Engineer: The target is an anti-anti-sigma factor from Carboxydocella, possibly a single domain of it: MLQVEKERLGERALIKISGALDLGTADAFKQQLVPLLLGETEVVFNFCGVKFIDSTGMGAVLDFLEELTLLGVTVTGWEIGPTLFEILQLLGMVVPAENGWVLKATDKEIPLALVCRDQ

The starting binder is a nanobody: QVQLQESGGGLVQAGGSLRLSCAASGRTFSTFAMGWFRQAPGKEREFVAAIIVILGFTKYVDSVKGRFTISRDNSKNTVYLEMNSLKPEDTAVYYCGAKVEPGIGYSRAAYYDYWGQGTQVTVSS

Structure prediction before any mutation:
Amino acid sequence: MLQVEKERLGERALIKISGALDLGTADAFKQQLVPLLLGETEVVFNFCGVKFIDSTGMGAVLDFLEELTLLGVTVTGWEIGPTLFEILQLLGMVVPAENGWVLKATDKEIPLALVCRDQ
Amino acid sequence: QVQLQESGGGLVQAGGSLRLSCAASGRTFSTFAMGWFRQAPGKEREFVAAIIVILGFTKYVDSVKGRFTISRDNSKNTVYLEMNSLKPEDTAVYYCGAKVEPGIGYSRAAYYDYWGQGTQVTVSS
């Protein structure tokens, strides 16, 4: 099961994603997120509640990131755990930065905070 | 560096099927994403389908969902487009594109760095 919640983080929105990201939830992921982003300009995604993610789920996340770029929403960070970090490394999308890591998505760099230990 | 060759186009009656192939060759045997686009006379090149190779993730334009299937054969470095229930509006030159380096934007033509020369698909009514 997939759950998506929005919290106010100052002038930004914190989007918390939990459950499974897979073939069964990939369409719901996008459908649940779009309404939450109406009126937002800056967001942080938190994936700490994601217990399972496979290649289909990862593809859906990347597909949605493309859509956010087209909508003019700035993603200022991803808060992630070791599993998602390793997948991004295998895709060749993790780049070292001065104080940590960034996700290099085409022409943008999104800070990665590796904070979801033991999840 | 990457050379792409489409094949499998032709003339078919409405309701028929075709299988397009895109063979990639060159010094790089792996790609991050491959996609199919089509261009009808007087129109811009249109996204049809894409696959992120390592993930097996696929995406389709709405007008072909349920009728077209993109897939790949790892052993032959080849991507296919199975086209079923063909309609006259599917008539176009179909192009295969490839992206070697990681990135997002696979539904846009500008994303792809390498292109084949295209194969004609004509669907008669």

Where does it sit?

Analyst: Against a mostly helical face. Numbering sequentially along each chain, the binder's CDR2 lays L55 on target S55, M58 and L91 and F57 on target G59, A60 and D63, while its K59 forms a salt bridge with that aspartate. In CDR3, P102 rests on target G92 and M93, I104 on target L62, L65, E66 and A105, and Y106 on target D63, while S107 hydrogen-bonds to target E66. All structures and outcomes here are computed, with no experimental check.

Engineer: Up, down or flat: what does F32->I in CDR1 do to predicted binding?

Analyst: Down, sharply. The binder's F32 only grazes target L91 and M93, yet with isoleucine there is no reliable docked structure. The ring may support the binding loops in a way its light contact conceals.

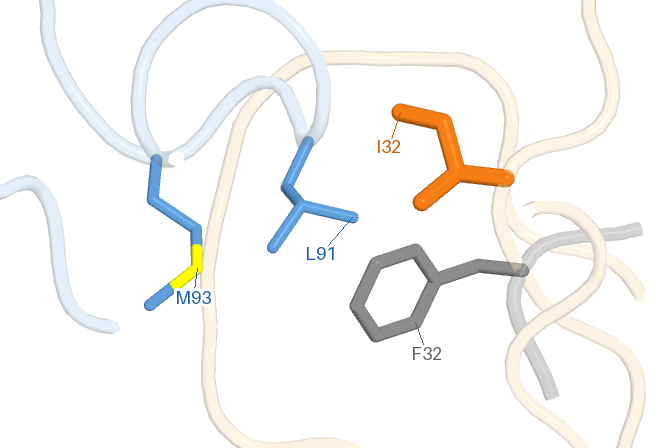
F32->I near target L91 and M93, with the old side chain gray, the new one orange and target residues blue. Throughout, dashed lines are the polar contacts of just the one model drawn; only those that persist from model to model count as bonds in the text.

Engineer: Does F57->Y hurt or help?

Analyst: It helps in the prediction, and becomes the best design so far. The ring still lies on target G59, A60 and D63, and the added hydroxyl hydrogen-bonds to target K30 and D63, which plausibly suits this charged edge. Binder I54 also picks up target L90, and binder K59 no longer sits near the like-charged K30.

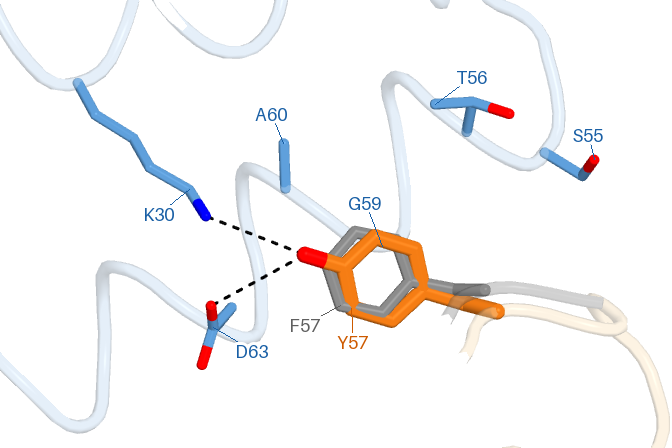
F57->Y with target K30, G59, A60 and D63.

Engineer: Is binding preserved, improved or reduced by F32->L + K59->A?

Analyst: Greatly reduced, by prediction, with no dependable pose. In the best design so far, F32 packs against target L91 and M93, and K59 pairs with target D63. The mutant removes both the ring and the charge, so the blame can't be divided.

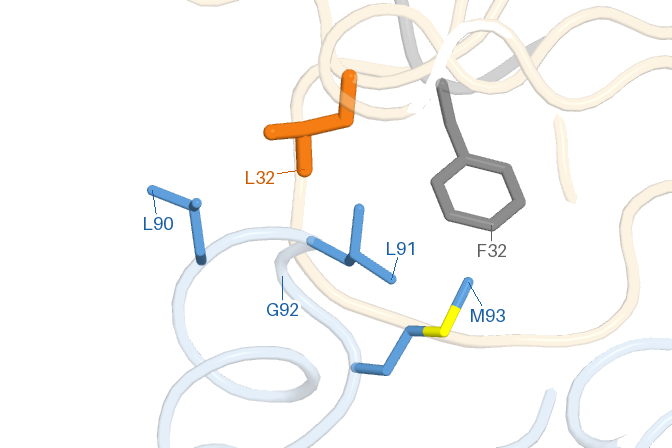
F32->L beside target L90, L91, G92 and M93.

Engineer: Before I order I52->F + Y57->D, does it hurt?

Analyst: Yes, predicted binding suffers badly, and the placement becomes uncertain. Binder I52 just brushes target L62, and phenylalanine may be too bulky there. Aspartate at 57 gives up the ring and would put a negative charge near target D63. Either could be responsible.

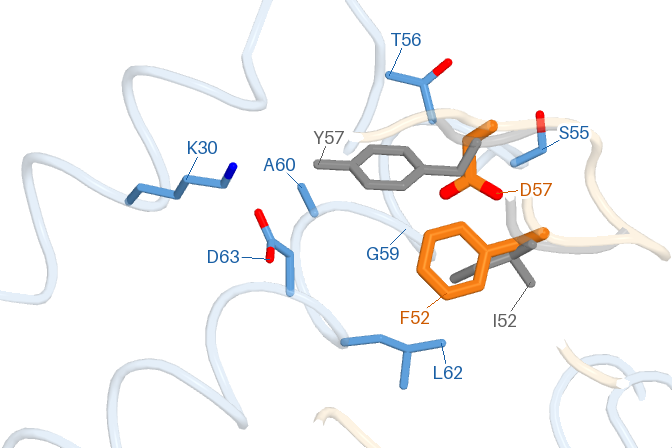
I52->F + Y57->D laid onto the earlier design's pose, with target K30, G59, A60, L62 and D63.

Engineer: Is binding worse or better with Y106->F?

Analyst: Better, as modelled, so it joins Y57 in the best design so far. The binder's tyrosine hydrogen-bonds to target D63, whereas phenylalanine packs against target L62 and D63. Nonpolar contact with the leucine may be worth more than that bond.

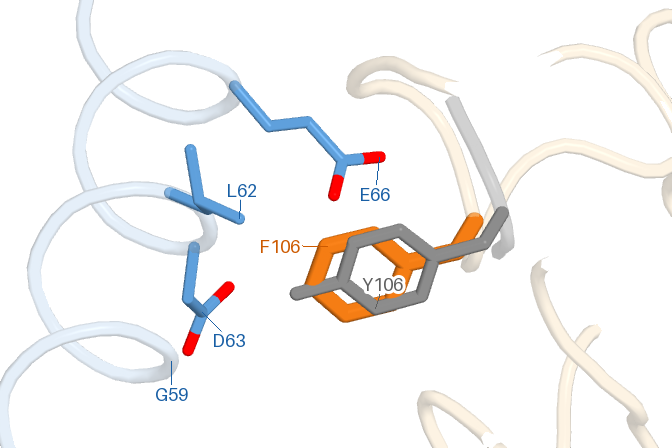
Y106->F with target G59, L62, D63 and E66.

Engineer: Up, down or flat for L55->Y + K99->S?

Analyst: Far down in the prediction, with no trustworthy pose. Binder L55 nestles against target S55, M58 and L91, its backbone bonded to the serine, while binder K99 only skims target T106. That makes the leucine swap the likelier cause, though this pair can't establish it.

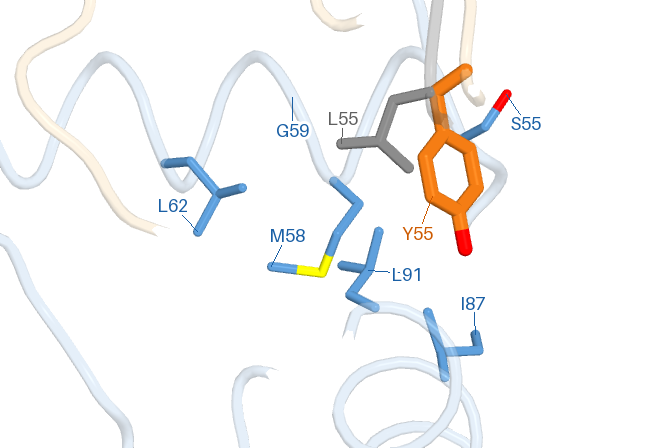
L55->Y with target S55, M58, L62, I87 and L91.

Engineer: And L55->Y alone, does that hurt or help?

Analyst: It hurts predicted binding severely, even without the other swap. Tyrosine reaches the same target residues, plus L62, but loses the backbone bond to target S55. Binder F32, I54 and P102 also lose their contacts with target M93, L91 and G92, respectively. The larger ring seems to prop the interface open.

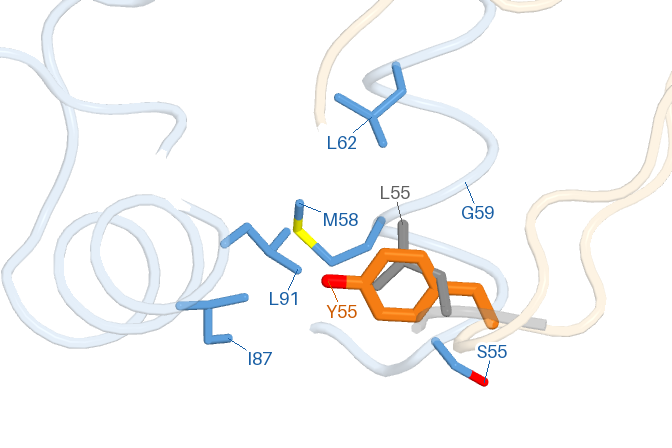
L55->Y on its own, with target S55, M58, L62 and L91.

Engineer: Does K59->H preserve, improve or reduce binding?

Analyst: It reduces computed binding greatly, leaving no credible pose. The binder's lysine now bridges target D63 and E66. Histidine is shorter and mostly neutral, so it probably can't serve this acidic patch.

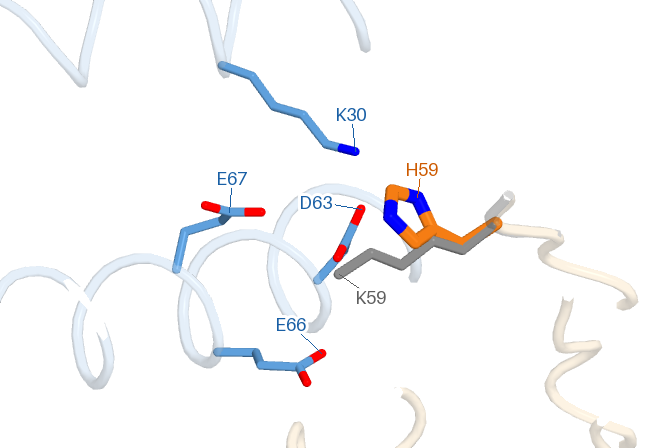
K59->H laid onto the earlier design's pose, with target K30, D63, E66 and E67.

Engineer: Would ordering Y111->F in CDR3 cost me any binding?

Analyst: No, it is predicted to be essentially neutral, and isn't carried forward. The ring stays on target T106, while the hydrogen bond to target D107 goes. That bond apparently adds little.

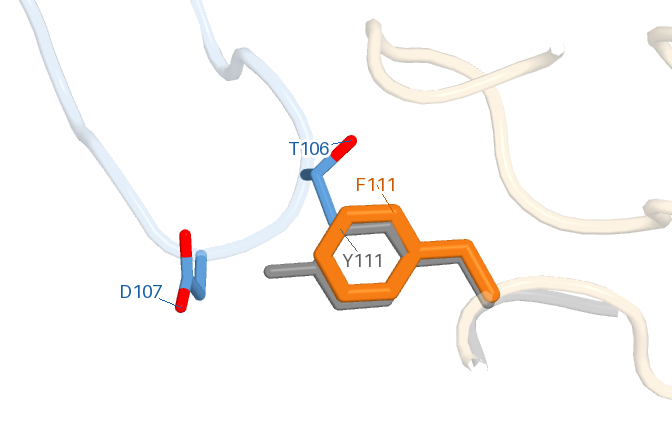
Y111->F with target T106 and D107.

Engineer: Worse or better with F32->T?

Analyst: Much worse, as modelled. Where phenylalanine packs against target L91 and M93, threonine hardly reaches the leucine. Binder F106 shifts too, leaving target D63 and gaining a backbone bond to target E66. As with isoleucine, a smaller branched side chain seems unable to stand in for the ring.

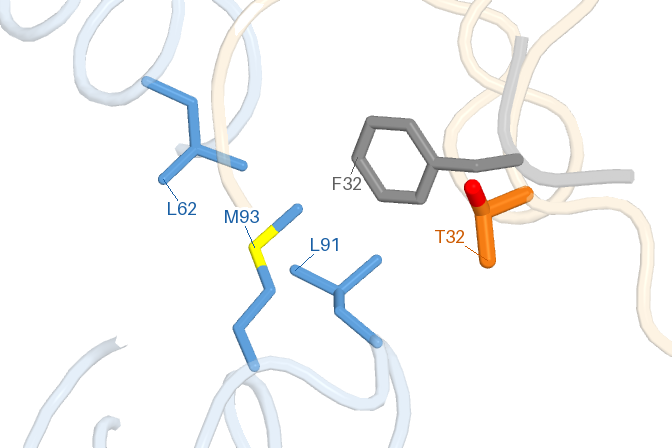
F32->T with target L62, L91 and M93.

Engineer: Does Y57->H send binding up, down or nowhere?

Analyst: Steeply down, by prediction. Histidine keeps only the contact with target G59, losing the packing on A60 and D63 and the hydrogen bonds to K30 and D63. A small polar ring probably covers too little of this helix.

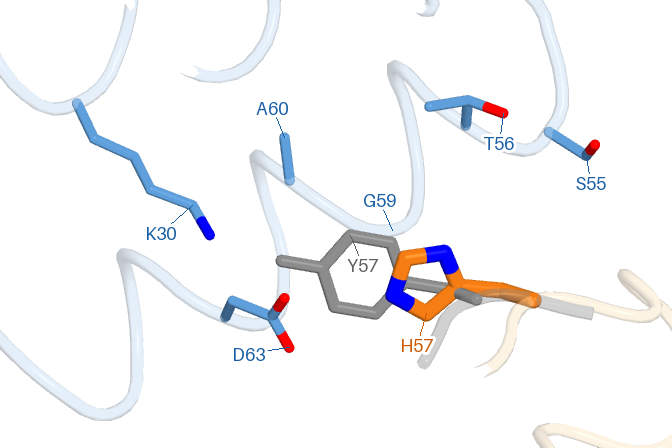
Y57->H with target K30, G59, A60 and D63.

Engineer: Does L55->I hurt or help?

Analyst: It hurts predicted binding, though less than tyrosine does. Isoleucine keeps the backbone bond to target S55 and the contact with L91 but misses M58, and binder I54 comes off target L91. The two side chains are the same size, so shape appears to matter.

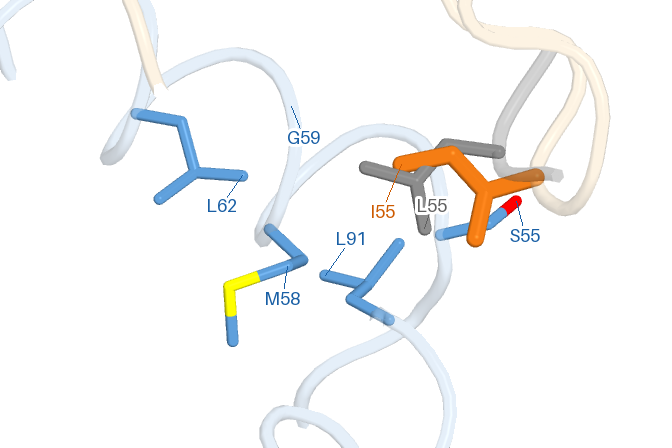
L55->I with target S55, M58, L62 and L91.

Engineer: Preserved, improved or reduced with Y57->F + I104->L?

Analyst: Preserved in the prediction, and the best design so far stands. Position 57 loses its hydrogen bonds. Leucine at 104 keeps target L65, E66 and A105, adds packing on L62 and T106, and trades a backbone bond with T106 for one with A105. Binder E101 gains a salt bridge to target K104, and binder G105 and F106 make backbone bonds to target E66. These gains may offset the lost hydroxyl, but the leucine isn't tested alone.

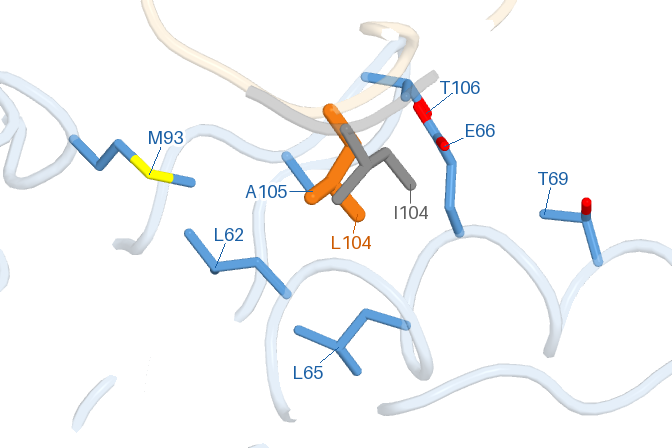
I104->L with target L62, L65, E66, A105 and T106.

Engineer: Before A109->L + Y111->D goes on the order sheet, does it hurt?

Analyst: No, it helps predicted binding and becomes the best design so far. Binder position 109 makes no lasting target contact either way. Aspartate at 111 trades packing on target T106 and a bond to target D107 for a hydrogen bond to T106, despite lying near the like-charged E66. Binder E101 pairs with target K104, binder I104 adds target M93 and L103, and binder F106 leaves target D63. CDR3 may be settling more snugly, but neither swap can be credited separately.

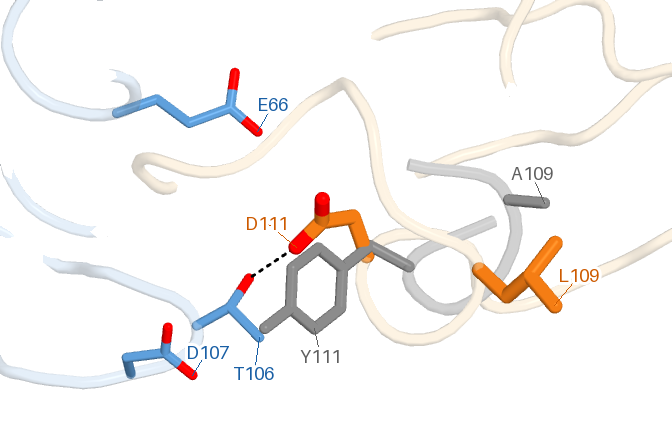
A109->L + Y111->D with target E66, T106 and D107.

Engineer: Is binding worse or better with F106->W?

Analyst: Worse, as computed. Tryptophan retains the packing on target L62 and E66 and the backbone bond to E66, and adds contact with D63 and another hydrogen bond to E66. The contacts don't explain the drop.

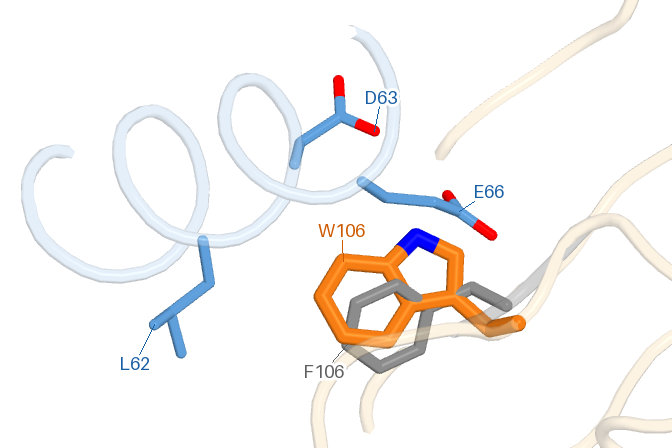
F106->W with target L62, D63 and E66.

Engineer: Which design comes out best overall?

Analyst: The one carrying F57->Y + Y106->F + A109->L + Y111->D, predicted to bind far better than the start, with a confidently modelled interface: QVQLQESGGGLVQAGGSLRLSCAASGRTFSTFAMGWFRQAPGKEREFVAAIIVILGYTKYVDSVKGRFTISRDNSKNTVYLEMNSLKPEDTAVYYCGAKVEPGIGFSRLADYDYWGQGTQVTVSS

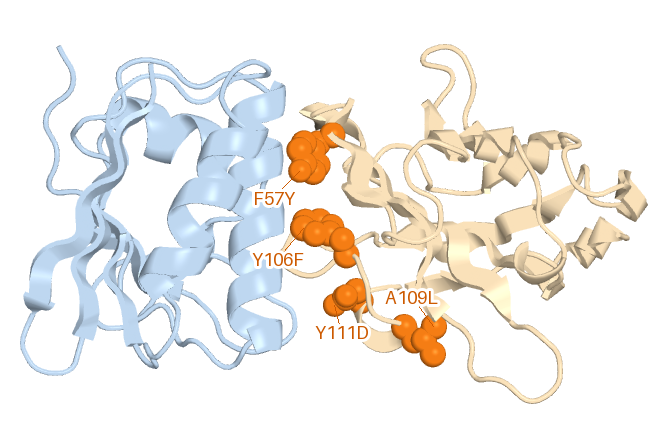
The whole final complex, with the target pale blue, the binder pale orange and side chains that differ from the start as orange spheres.

Engineer: So what does this target want from a binder?

Analyst: The predictions favor close-fitting nonpolar side chains on its hydrophobic patch: phenylalanine at binder position 32 by target M93, leucine at 55 against target M58 and L91, and phenylalanine at 106 on target L62. Binder P102 and I104 extend that cover across target G92, M93 and L65, and leucine may also serve at 104.

On the charged side, they favor tyrosine at binder position 57, lying over target G59 and A60 and bonding to D63, and lysine at 59 to meet target D63 and E66. Binder E101 and R108 add salt bridges to target K104 and D107, though neither is varied. Leucine at 109 and aspartate at 111 are supported only as a pair.

They argue against shrinking the binder's F32, putting tyrosine or isoleucine at 55, histidine at 57 or 59, or tryptophan at 106. Extra contacts alone don't guarantee better predicted binding.